The target is a DP-EP family protein from Shewanella: MSQFQATRDPLINLSIQINDGQAVFRYSKDGEPCHGNVEVYKAEAIRYQLIDTPDLVQFVGVGFLNPFNGNINSVLIEEGGRVVTINDLHKTAGIIKFQLILKYADHSVWLISPDPQIIDRED

The starting design is a 66-residue minibinder: DELERYLKMFQLNKVTEKQKKRIREILKEYKKLEPRFIMMTEAPEGKVLVLLVSKKTGRLIVITVD

Predicted starting complex, target first:
């Protein structure tokens, strides 16, 4: 379903390079590099999708700092761990800090994103 | 109840009362670390994975609940 003024849920692509045990997180949106933050002006599902990332890297979930302002409804892991979806109800203006949490290989190596933010803005 | 709010947010529908009791103990024990970020998710064989990121050290603490 696509319309001239139809909006898609926000999609941020995430590329993770792993060199010598260090992970580098690179975010992009619509083909342009970004910092991984999301501005939210209405209720929507925020999606992070792995691209150009080793196949053994999978999302485990999202860690939140004080997420109980009513905006965060749920977190879903989809597409075999290659997509994480944060459902934001947009009930109040505010900032929610979070970290994407991933595993690499079956040996439980954990990857934790830098602190991106969900910024719920007034219409 | 704080635990029930987390369970709803993380879509954890099959957590047993025994597991809930254990998770509440974990949260109480680790509260002095003032965890920066808290996550809970399902693990294989009906287990629950609890991940805590310490505010003071940034250290990830991973606990599997049977």
């Amino acid at each position: 379903m696509s319309q001239f003024q139809a909006t898609r849920d926000p999609l941020i692509n995430l590329s993770i390079q792993i060199n010598d045990g260090q992970a580098v997180f690179r975010y992009s949106k619509d083909g342009e590099p970004c910092h991984g933050n999301v501005e939210v002006y209405k209720a929507e599902a925020i999606r992070y999708q792995l691209i150009d990332t080793p196949d053994l890297v999978q999302f485990v979930g999202v860690g939140f700092l004080n997420p109980f302002n009513g905006n965060i409804n749920s977190v879903l892991i989809e597409e075999g761990g290659r997509v994480v979806t944060i459902n934001d109800l947009h009930k109040t203006a505010g900032i929610i800090k979070f970290q994407l949490i991933l595993k690499y290989a079956d040996h439980s190596v954990w990857l934790i994103s830098p602190d991106p933010q969900i910024i719920d803005r007034e219409d | 109840d704080e635990l029930e709010r987390y369970l709803k947010m993380f879509q954890l529908n099959k957590v047993t009362e025994k597991q809930k009791k254990r998770i509440r103990e974990i949260l109480k024990e680790y509260k002095k670390l003032e965890p920066r970020f808290i996550m809970m998710t399902e693990a294989p064989e009906g287990k629950v994975l609890v991940l805590l990121v310490s505010k003071k050290t940034g250290r990830l603490i991973v606990i599997t609940v049977d």

The site is a largely hydrophobic stretch of target strands and their neighboring loops. The binder's first helix lies against target Phe64, Pro67 and Phe68. Its first strand runs beside target Val60 to Leu65, while its second and third strands cover target Ile101, Trp110 and Ile112.

All structures and binding effects here are computed estimates, untested by experiment. Each candidate is made from and compared with the parent sequence, the best design up to that point.

## Candidate 1: p.Phe37Ile

Phe37, on the binder's first strand, touches target Gly63 to Leu65 and Lys97 to Gln99. With isoleucine in its place, the design ranks lower. The modeled complex is too uncertain to show why.

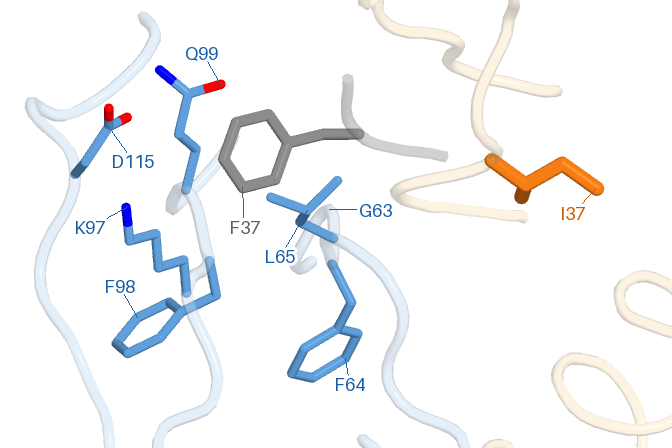
The p.Phe37Ile variant is laid onto the parent's pose near target Phe64 and Gln99, with the old side chain gray, the new one orange and target residues blue. Only one of the repeated predictions is pictured each time, with dashes for its possible hydrogen bonds; a bond that most other predictions lack is treated as absent in the text.

## Candidate 2: p.Arg36Tyr + p.Phe37Ile

The same isoleucine now comes with a tyrosine replacing binder Arg36, which forms a salt bridge to target Asp115. The calculation disfavors the pair. Tyrosine cannot supply that charge, but without a reliable structure the cause stays open.

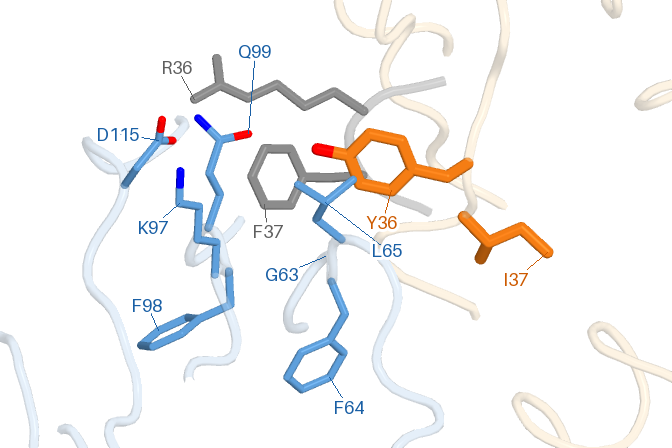
Both p.Arg36Tyr and p.Phe37Ile are overlaid on the parent's pose beside target Phe64, Gln99 and Asp115.

## Candidate 3: p.Met39Glu + p.Leu49Tyr

Binder Met39 reaches from the first strand across target Val60 to Gly63 and Ile101, while Leu49 on the second strand only grazes target Val60 and Trp110. Predicted affinity falls, and the binder cannot be placed reliably. Putting a charge on a nonpolar patch may be costly, though the tyrosine could also contribute.

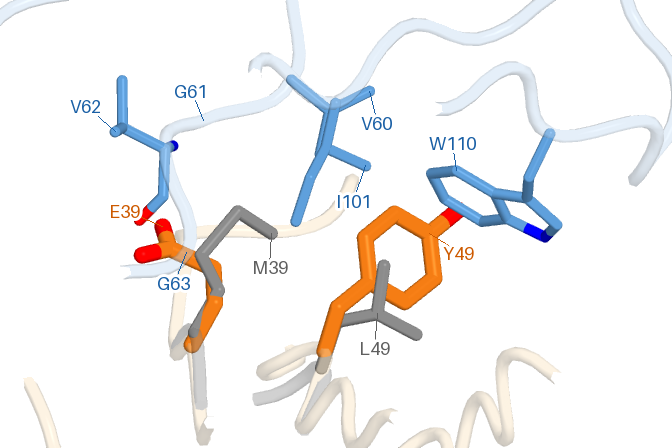
The changes p.Met39Glu + p.Leu49Tyr appear with target Val60, Ile101 and Trp110.

## Candidate 4: p.Met39Phe

Here an aromatic ring replaces the binder methionine lying over target Gly61 and Ile101. This is predicted to be deleterious. No dependable pose emerges, but a rigid ring may follow this surface less well than a flexible chain.

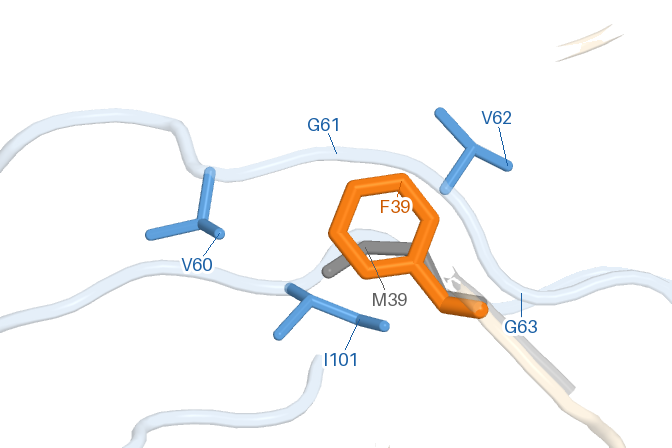
A close-up shows p.Met39Phe with target Val60 to Gly63 and Ile101.

## Candidate 5: p.Met39Phe + p.Val53Ile

The ring at binder position 39 is paired with a larger replacement for Val53, a second-strand residue in faint contact with target Gln99 and Ile112. The result is a predicted loss, with no trustworthy pose. The extra carbon evidently does not compensate for the phenylalanine.

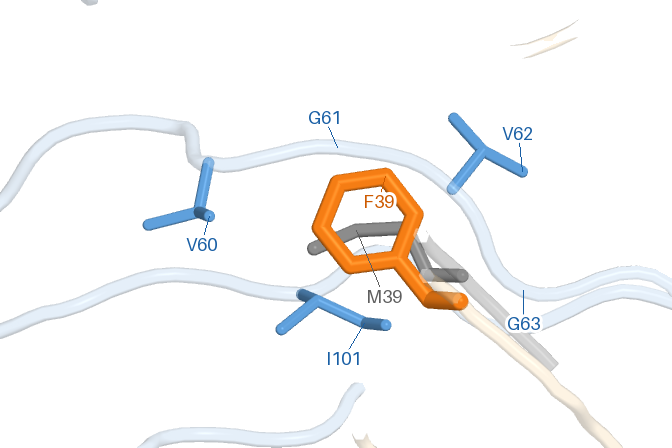
Target Val60 to Gly63 and Ile101 are drawn around p.Met39Phe.

## Candidate 6: p.Phe37Arg + p.Met39Phe

Both of these binder residues touch target Gly63, with Phe37 extending toward target Lys97 and Met39 toward target Val60. The candidate ranks lower. Its geometry is unresolved, so any cost of arginine cannot be separated from that of the ring.

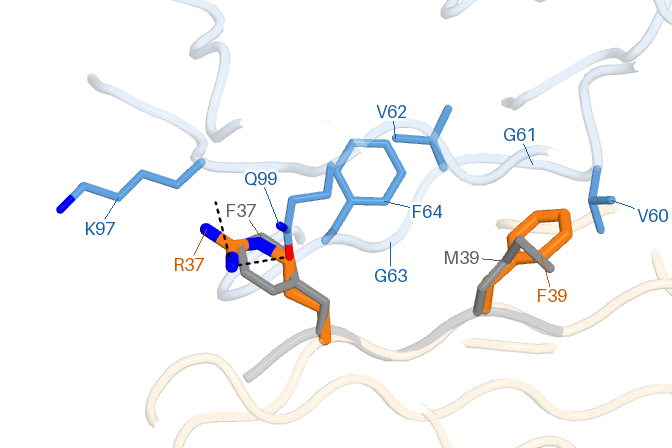
The pair p.Phe37Arg + p.Met39Phe is shown near target Val60, Phe64 and Lys97.

## Candidate 7: p.Arg5Met + p.Phe37Ser

Arg5, in the binder's first helix, rests on target Phe68 and hydrogen bonds to its backbone. It becomes methionine, while the bulky binder Phe37 beside target Gln99 shrinks to serine. The calculation strongly favors this pair, which becomes the parent sequence.

Met5 still rests on target Phe68, and Ser37 touches target Gly63 and Phe64 while hydrogen bonding to Gln99. Binder Glu2, Tyr6 and Val53 gain contacts with target Phe68, Pro67 and Gln99, respectively, although binder Phe10 leaves target Val75. The binder may be settling into a better fit, but neither change can be credited alone.

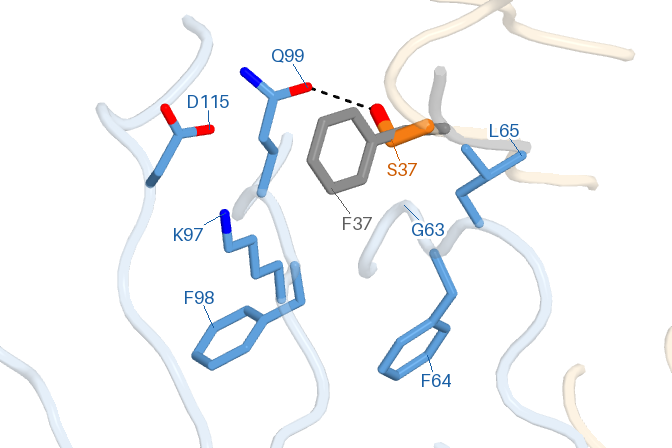
This view shows p.Phe37Ser with target Gly63, Phe64 and Gln99.

## Candidate 8: p.Ser37Arg

Binder Ser37, the hydrogen bond partner of target Gln99, gives way to a long, positively charged side chain. Predicted affinity falls sharply. There is no reliable pose to inspect, but crowding or repulsion from target Lys97 would be plausible reasons.

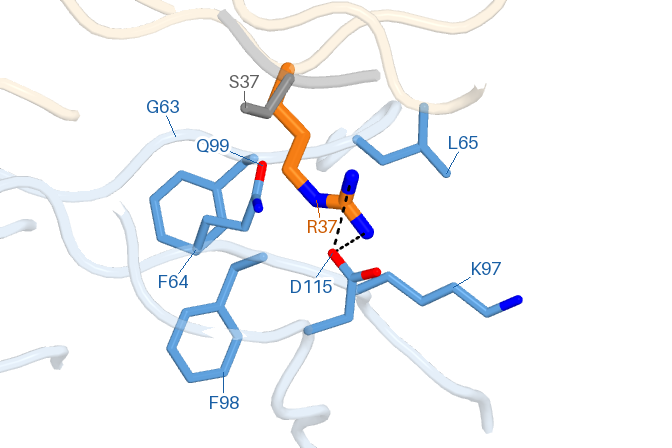
Target Phe64, Lys97 and Gln99 accompany p.Ser37Arg.

## Candidate 9: p.Glu2Asp + p.Ser37Asn

Binder Glu2 leans on target Phe68 from the helix, and Ser37 meets target Gly63, Phe64 and Gln99. Shortening the first and enlarging the second is disfavored by the calculation.

Both new residues keep those contacts. Binder Phe10 regains target Val75, but binder Tyr6 and Val53 lose target Pro67 and Gln99, suggesting a small, unhelpful shift in seating.

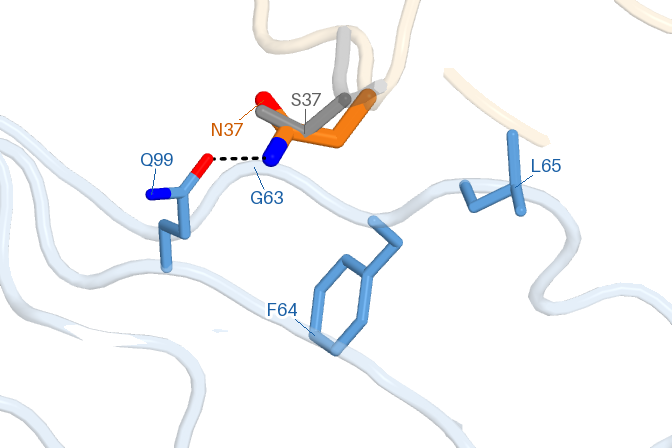
The change p.Ser37Asn is drawn beside target Gly63, Phe64, Leu65 and Gln99.

## Candidate 10: p.Thr41Ile

Thr41, farther along the binder's first strand, touches target Val60. Isoleucine here is predicted to be neutral and is not kept. It meets the same valine, and binder Ser37 adds packing against target Gln99. Extra hydrophobicity at position 41 seems to offer little.

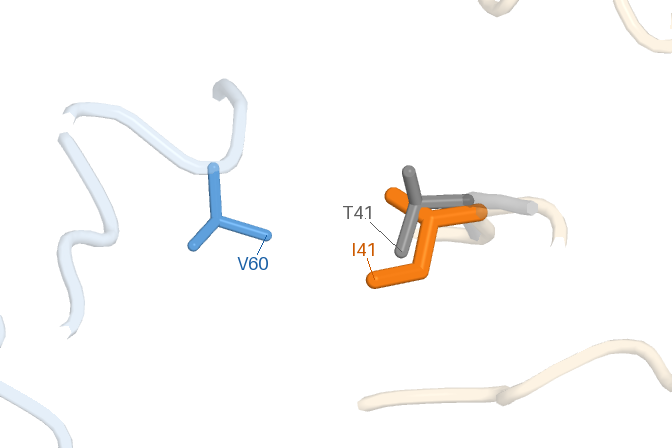
A close-up shows p.Thr41Ile beside target Val60.

## Candidate 11: p.Met9Ala + p.Met39Phe

Met9 in the binder helix nestles among target Phe64, Pro67, Phe68 and Ile72, and its backbone hydrogen bonds to that of target Val75. Binder Met39 covers target Val60 to Val62 and Ile101. Replacing both brings a large predicted loss.

Phe39 retains the methionine's partners, but Ala9 keeps only the backbone bond. Emptying that hydrophobic pocket probably adds to the penalty already seen for Phe39.

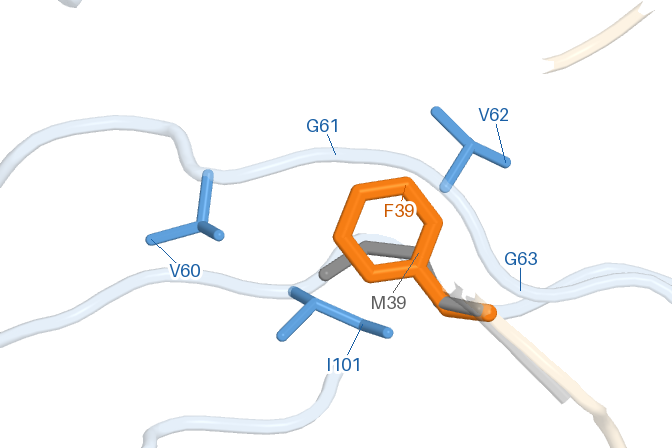
The p.Met39Phe change appears against target Val60 to Gly63 and Ile101.

## Candidate 12: p.Met9Ile

A branched side chain replaces binder Met9 in the pocket formed by target Phe64, Pro67, Phe68 and Ile72. Predicted affinity rises, and Ile9 joins the parent sequence.

It gives up target Phe68 but keeps the other partners and the backbone bond, while binder Tyr6 gains a hydrogen bond to the backbone of target Leu65. This single change may work by filling the pocket with a less flexible group.

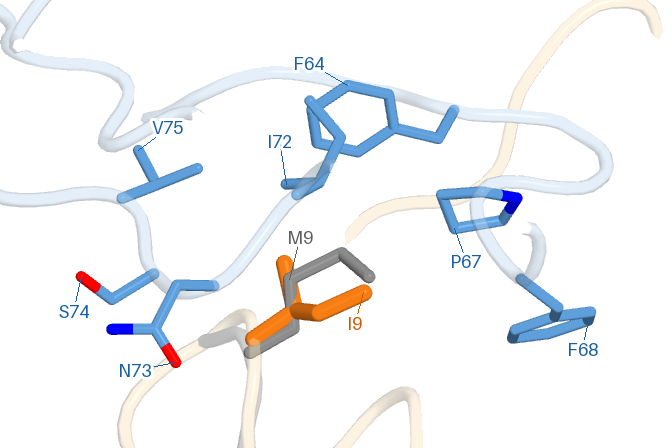
Target Phe64, Pro67, Ile72 and Val75 surround p.Met9Ile.

## Candidate 13: p.Tyr6Glu + p.Arg36Ala

Binder Tyr6 touches target Pro67 and Phe68 and bonds to the Leu65 backbone. Binder Arg36 contacts target Gln99 and pairs with Asp115. The candidate ranks about level with the parent sequence, which stays.

Glu6 retains only target Phe68, and Ala36 merely brushes the target. Binder Leu51 and Lys55 pick up target Ile101 and Leu65, respectively. Either these contacts compensate, or the lost polar bonds contribute little.

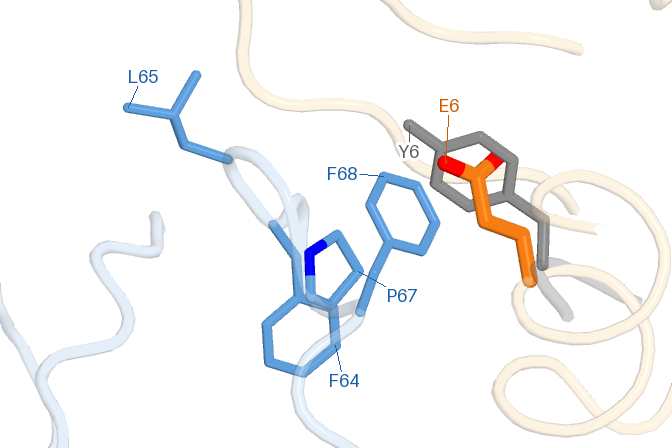
This view shows p.Tyr6Glu with target Leu65, Pro67 and Phe68.

## Candidate 14: p.Arg36Trp + p.Ser37Ile

Hydrophobic residues replace binder Arg36, salt-bridged to target Asp115, and binder Ser37, hydrogen bonded to target Gln99. The pair ranks higher, and both changes are carried forward.

Ile37 spreads over target Gly63, Phe64, Leu65, Phe98 and Gln99, whereas Trp36 makes only glancing contact. Binder Leu49, Leu51 and Lys55 gain target Trp110, Ile101 and Leu65, respectively. The hydrogen bond from binder Tyr6 disappears, as does the contact of binder Val53 with target Gln99.

Broader nonpolar packing is a likely reason, though neither change is isolated. Ile37 is disfavored in candidates 1 and 2, but there it replaces phenylalanine, and binder positions 5, 9 and 36 differ. Its value may depend on that context.

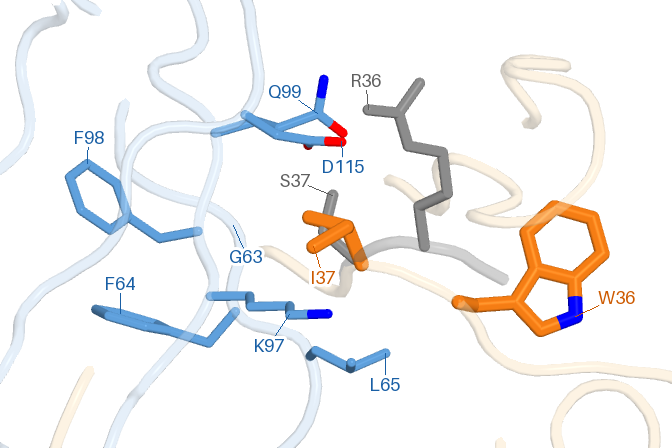
The pair p.Arg36Trp + p.Ser37Ile is shown with target Phe64, Leu65, Gln99 and Asp115.

## Candidate 15: p.Ile37Ser + p.Met39Glu

Binder Ile37 and Met39 together cover target Val60 to Leu65, along with Phe98, Gln99 and Ile101. Making both polar is predicted to be strongly deleterious.

Ser37 hydrogen bonds to target Gln99 and Glu39 to the backbone of target Val62, but packing shrinks and binder Leu49 loses target Trp110. The new bonds probably cannot repay the lost contact and the cost of stripping water from glutamate.

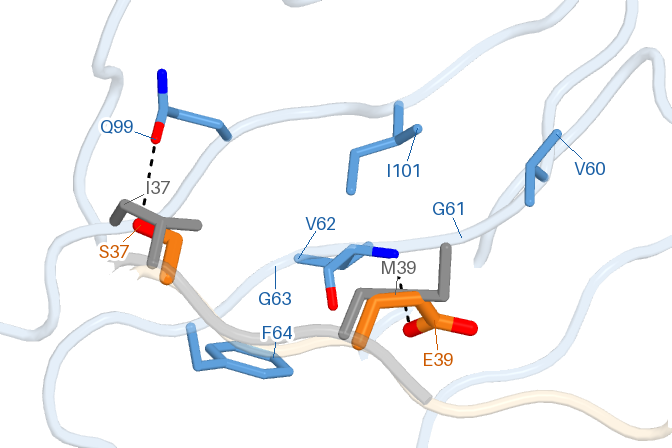
Target Val62, Gly63, Gln99 and Ile101 are drawn with p.Ile37Ser + p.Met39Glu.

## Candidate 16: p.Ile37Arg + p.Met39Phe

The same two binder residues along target Val60 to Leu65 now become arginine and phenylalanine. This candidate ranks far lower.

Arg37 keeps isoleucine's partners and forms a salt bridge to target Asp115. However, binder Lys55 loses its own bridge to that aspartate and sits near the like-charged target Lys97. Contacts with target Gly63 from position 39, Leu76 from position 11 and Trp110 from position 49 also vanish. The new charge pair seems to be outweighed by disruption around it.

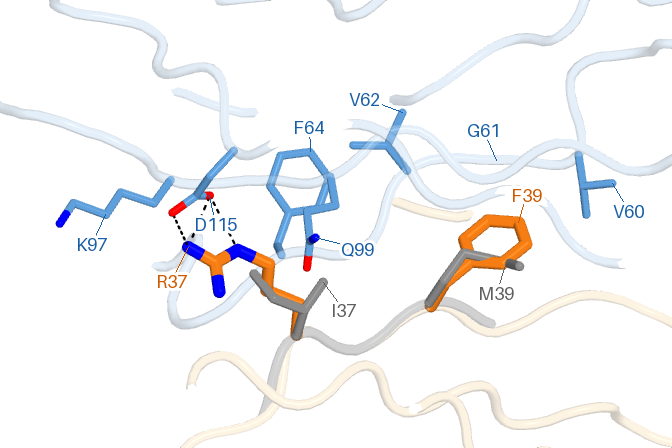
The changes p.Ile37Arg + p.Met39Phe appear beside target Val60, Lys97 and Asp115.

## Candidate 17: p.Ile9Lys + p.Ile37Arg

Positive charges replace binder Ile9, among target Phe64, Pro67 and Ile72, and binder Ile37, against target Phe64 and Phe98. The predicted loss is large, and no credible pose results. Both sites probably accommodate charge poorly, although lysine's share is unknown.

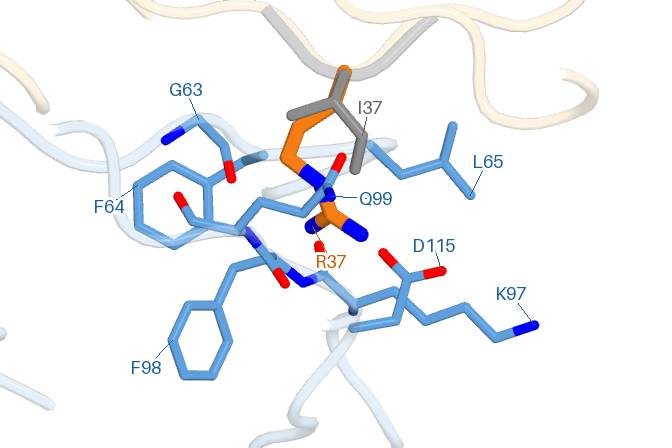
The p.Ile37Arg change is overlaid on the parent's pose near target Phe64, Lys97 and Asp115.

## Candidate 18: p.Gln11Asn + p.Val62Leu

Gln11, in a binder loop, touches target Ser74 and Leu76, and the binder's own Val62 meets target Trp110 from the third strand. Predicted affinity is essentially unchanged, so neither change is kept.

Asn11 trades its packing for a hydrogen bond to the backbone of target Val75, while Leu62 stays on target Trp110. Both positions appear to tolerate conservative changes.

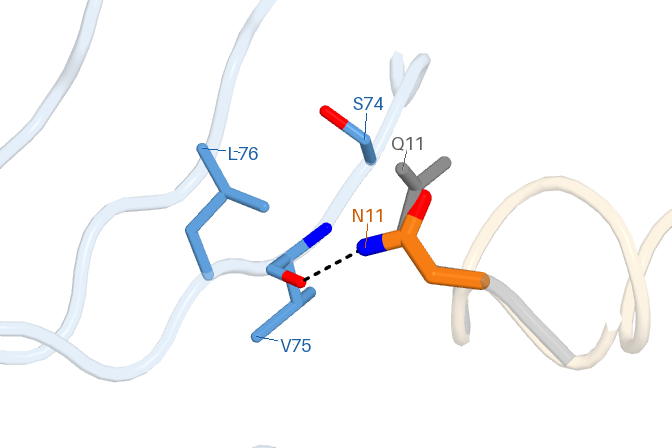
A close-up shows p.Gln11Asn with target Ser74, Val75 and Leu76.

## What the predictions favor

The best design is candidate 14, which ranks far above the start and carries p.Arg5Met + p.Met9Ile + p.Arg36Trp + p.Phe37Ile: DELEMYLKIFQLNKVTEKQKKRIREILKEYKKLEPWIIMMTEAPEGKVLVLLVSKKTGRLIVITVD

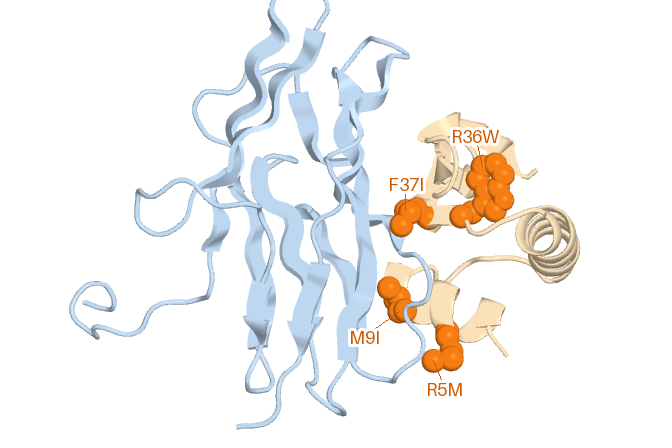
The whole final complex shows the target in pale blue and the binder in pale orange, with side chains that differ from the start as orange spheres.

The predictions favor a mostly hydrophobic face, aligned by backbone hydrogen bonds from binder Ile9 to target Val75 and from binder Ile38 to target Phe64. On the helix, isoleucine at position 9 is preferred to methionine for the pocket of target Phe64, Pro67 and Ile72, while binder Glu2, Met5 and Tyr6 gather around target Phe68.

On the binder's first strand, the calculation favors flexible methionine at 39. Position 37 depends on context, with serine and isoleucine each part of a predicted gain and isoleucine present in the best design. Aliphatic side chains at binder positions 49, 51, 60 and 62 cover target Trp110, and binder Lys55 pairs with target Asp115. Binder positions 6, 11, 36, 41 and 62 look more permissive.

The changes to avoid, by these predictions, are arginine at 37 and phenylalanine at 39, each disfavored even alone. Glutamate at 39 and alanine or lysine at 9 are also suspect, though seen only in pairs. Against this target, the models favor well-fitted nonpolar packing over a hydrogen bond or salt bridge gained at its expense.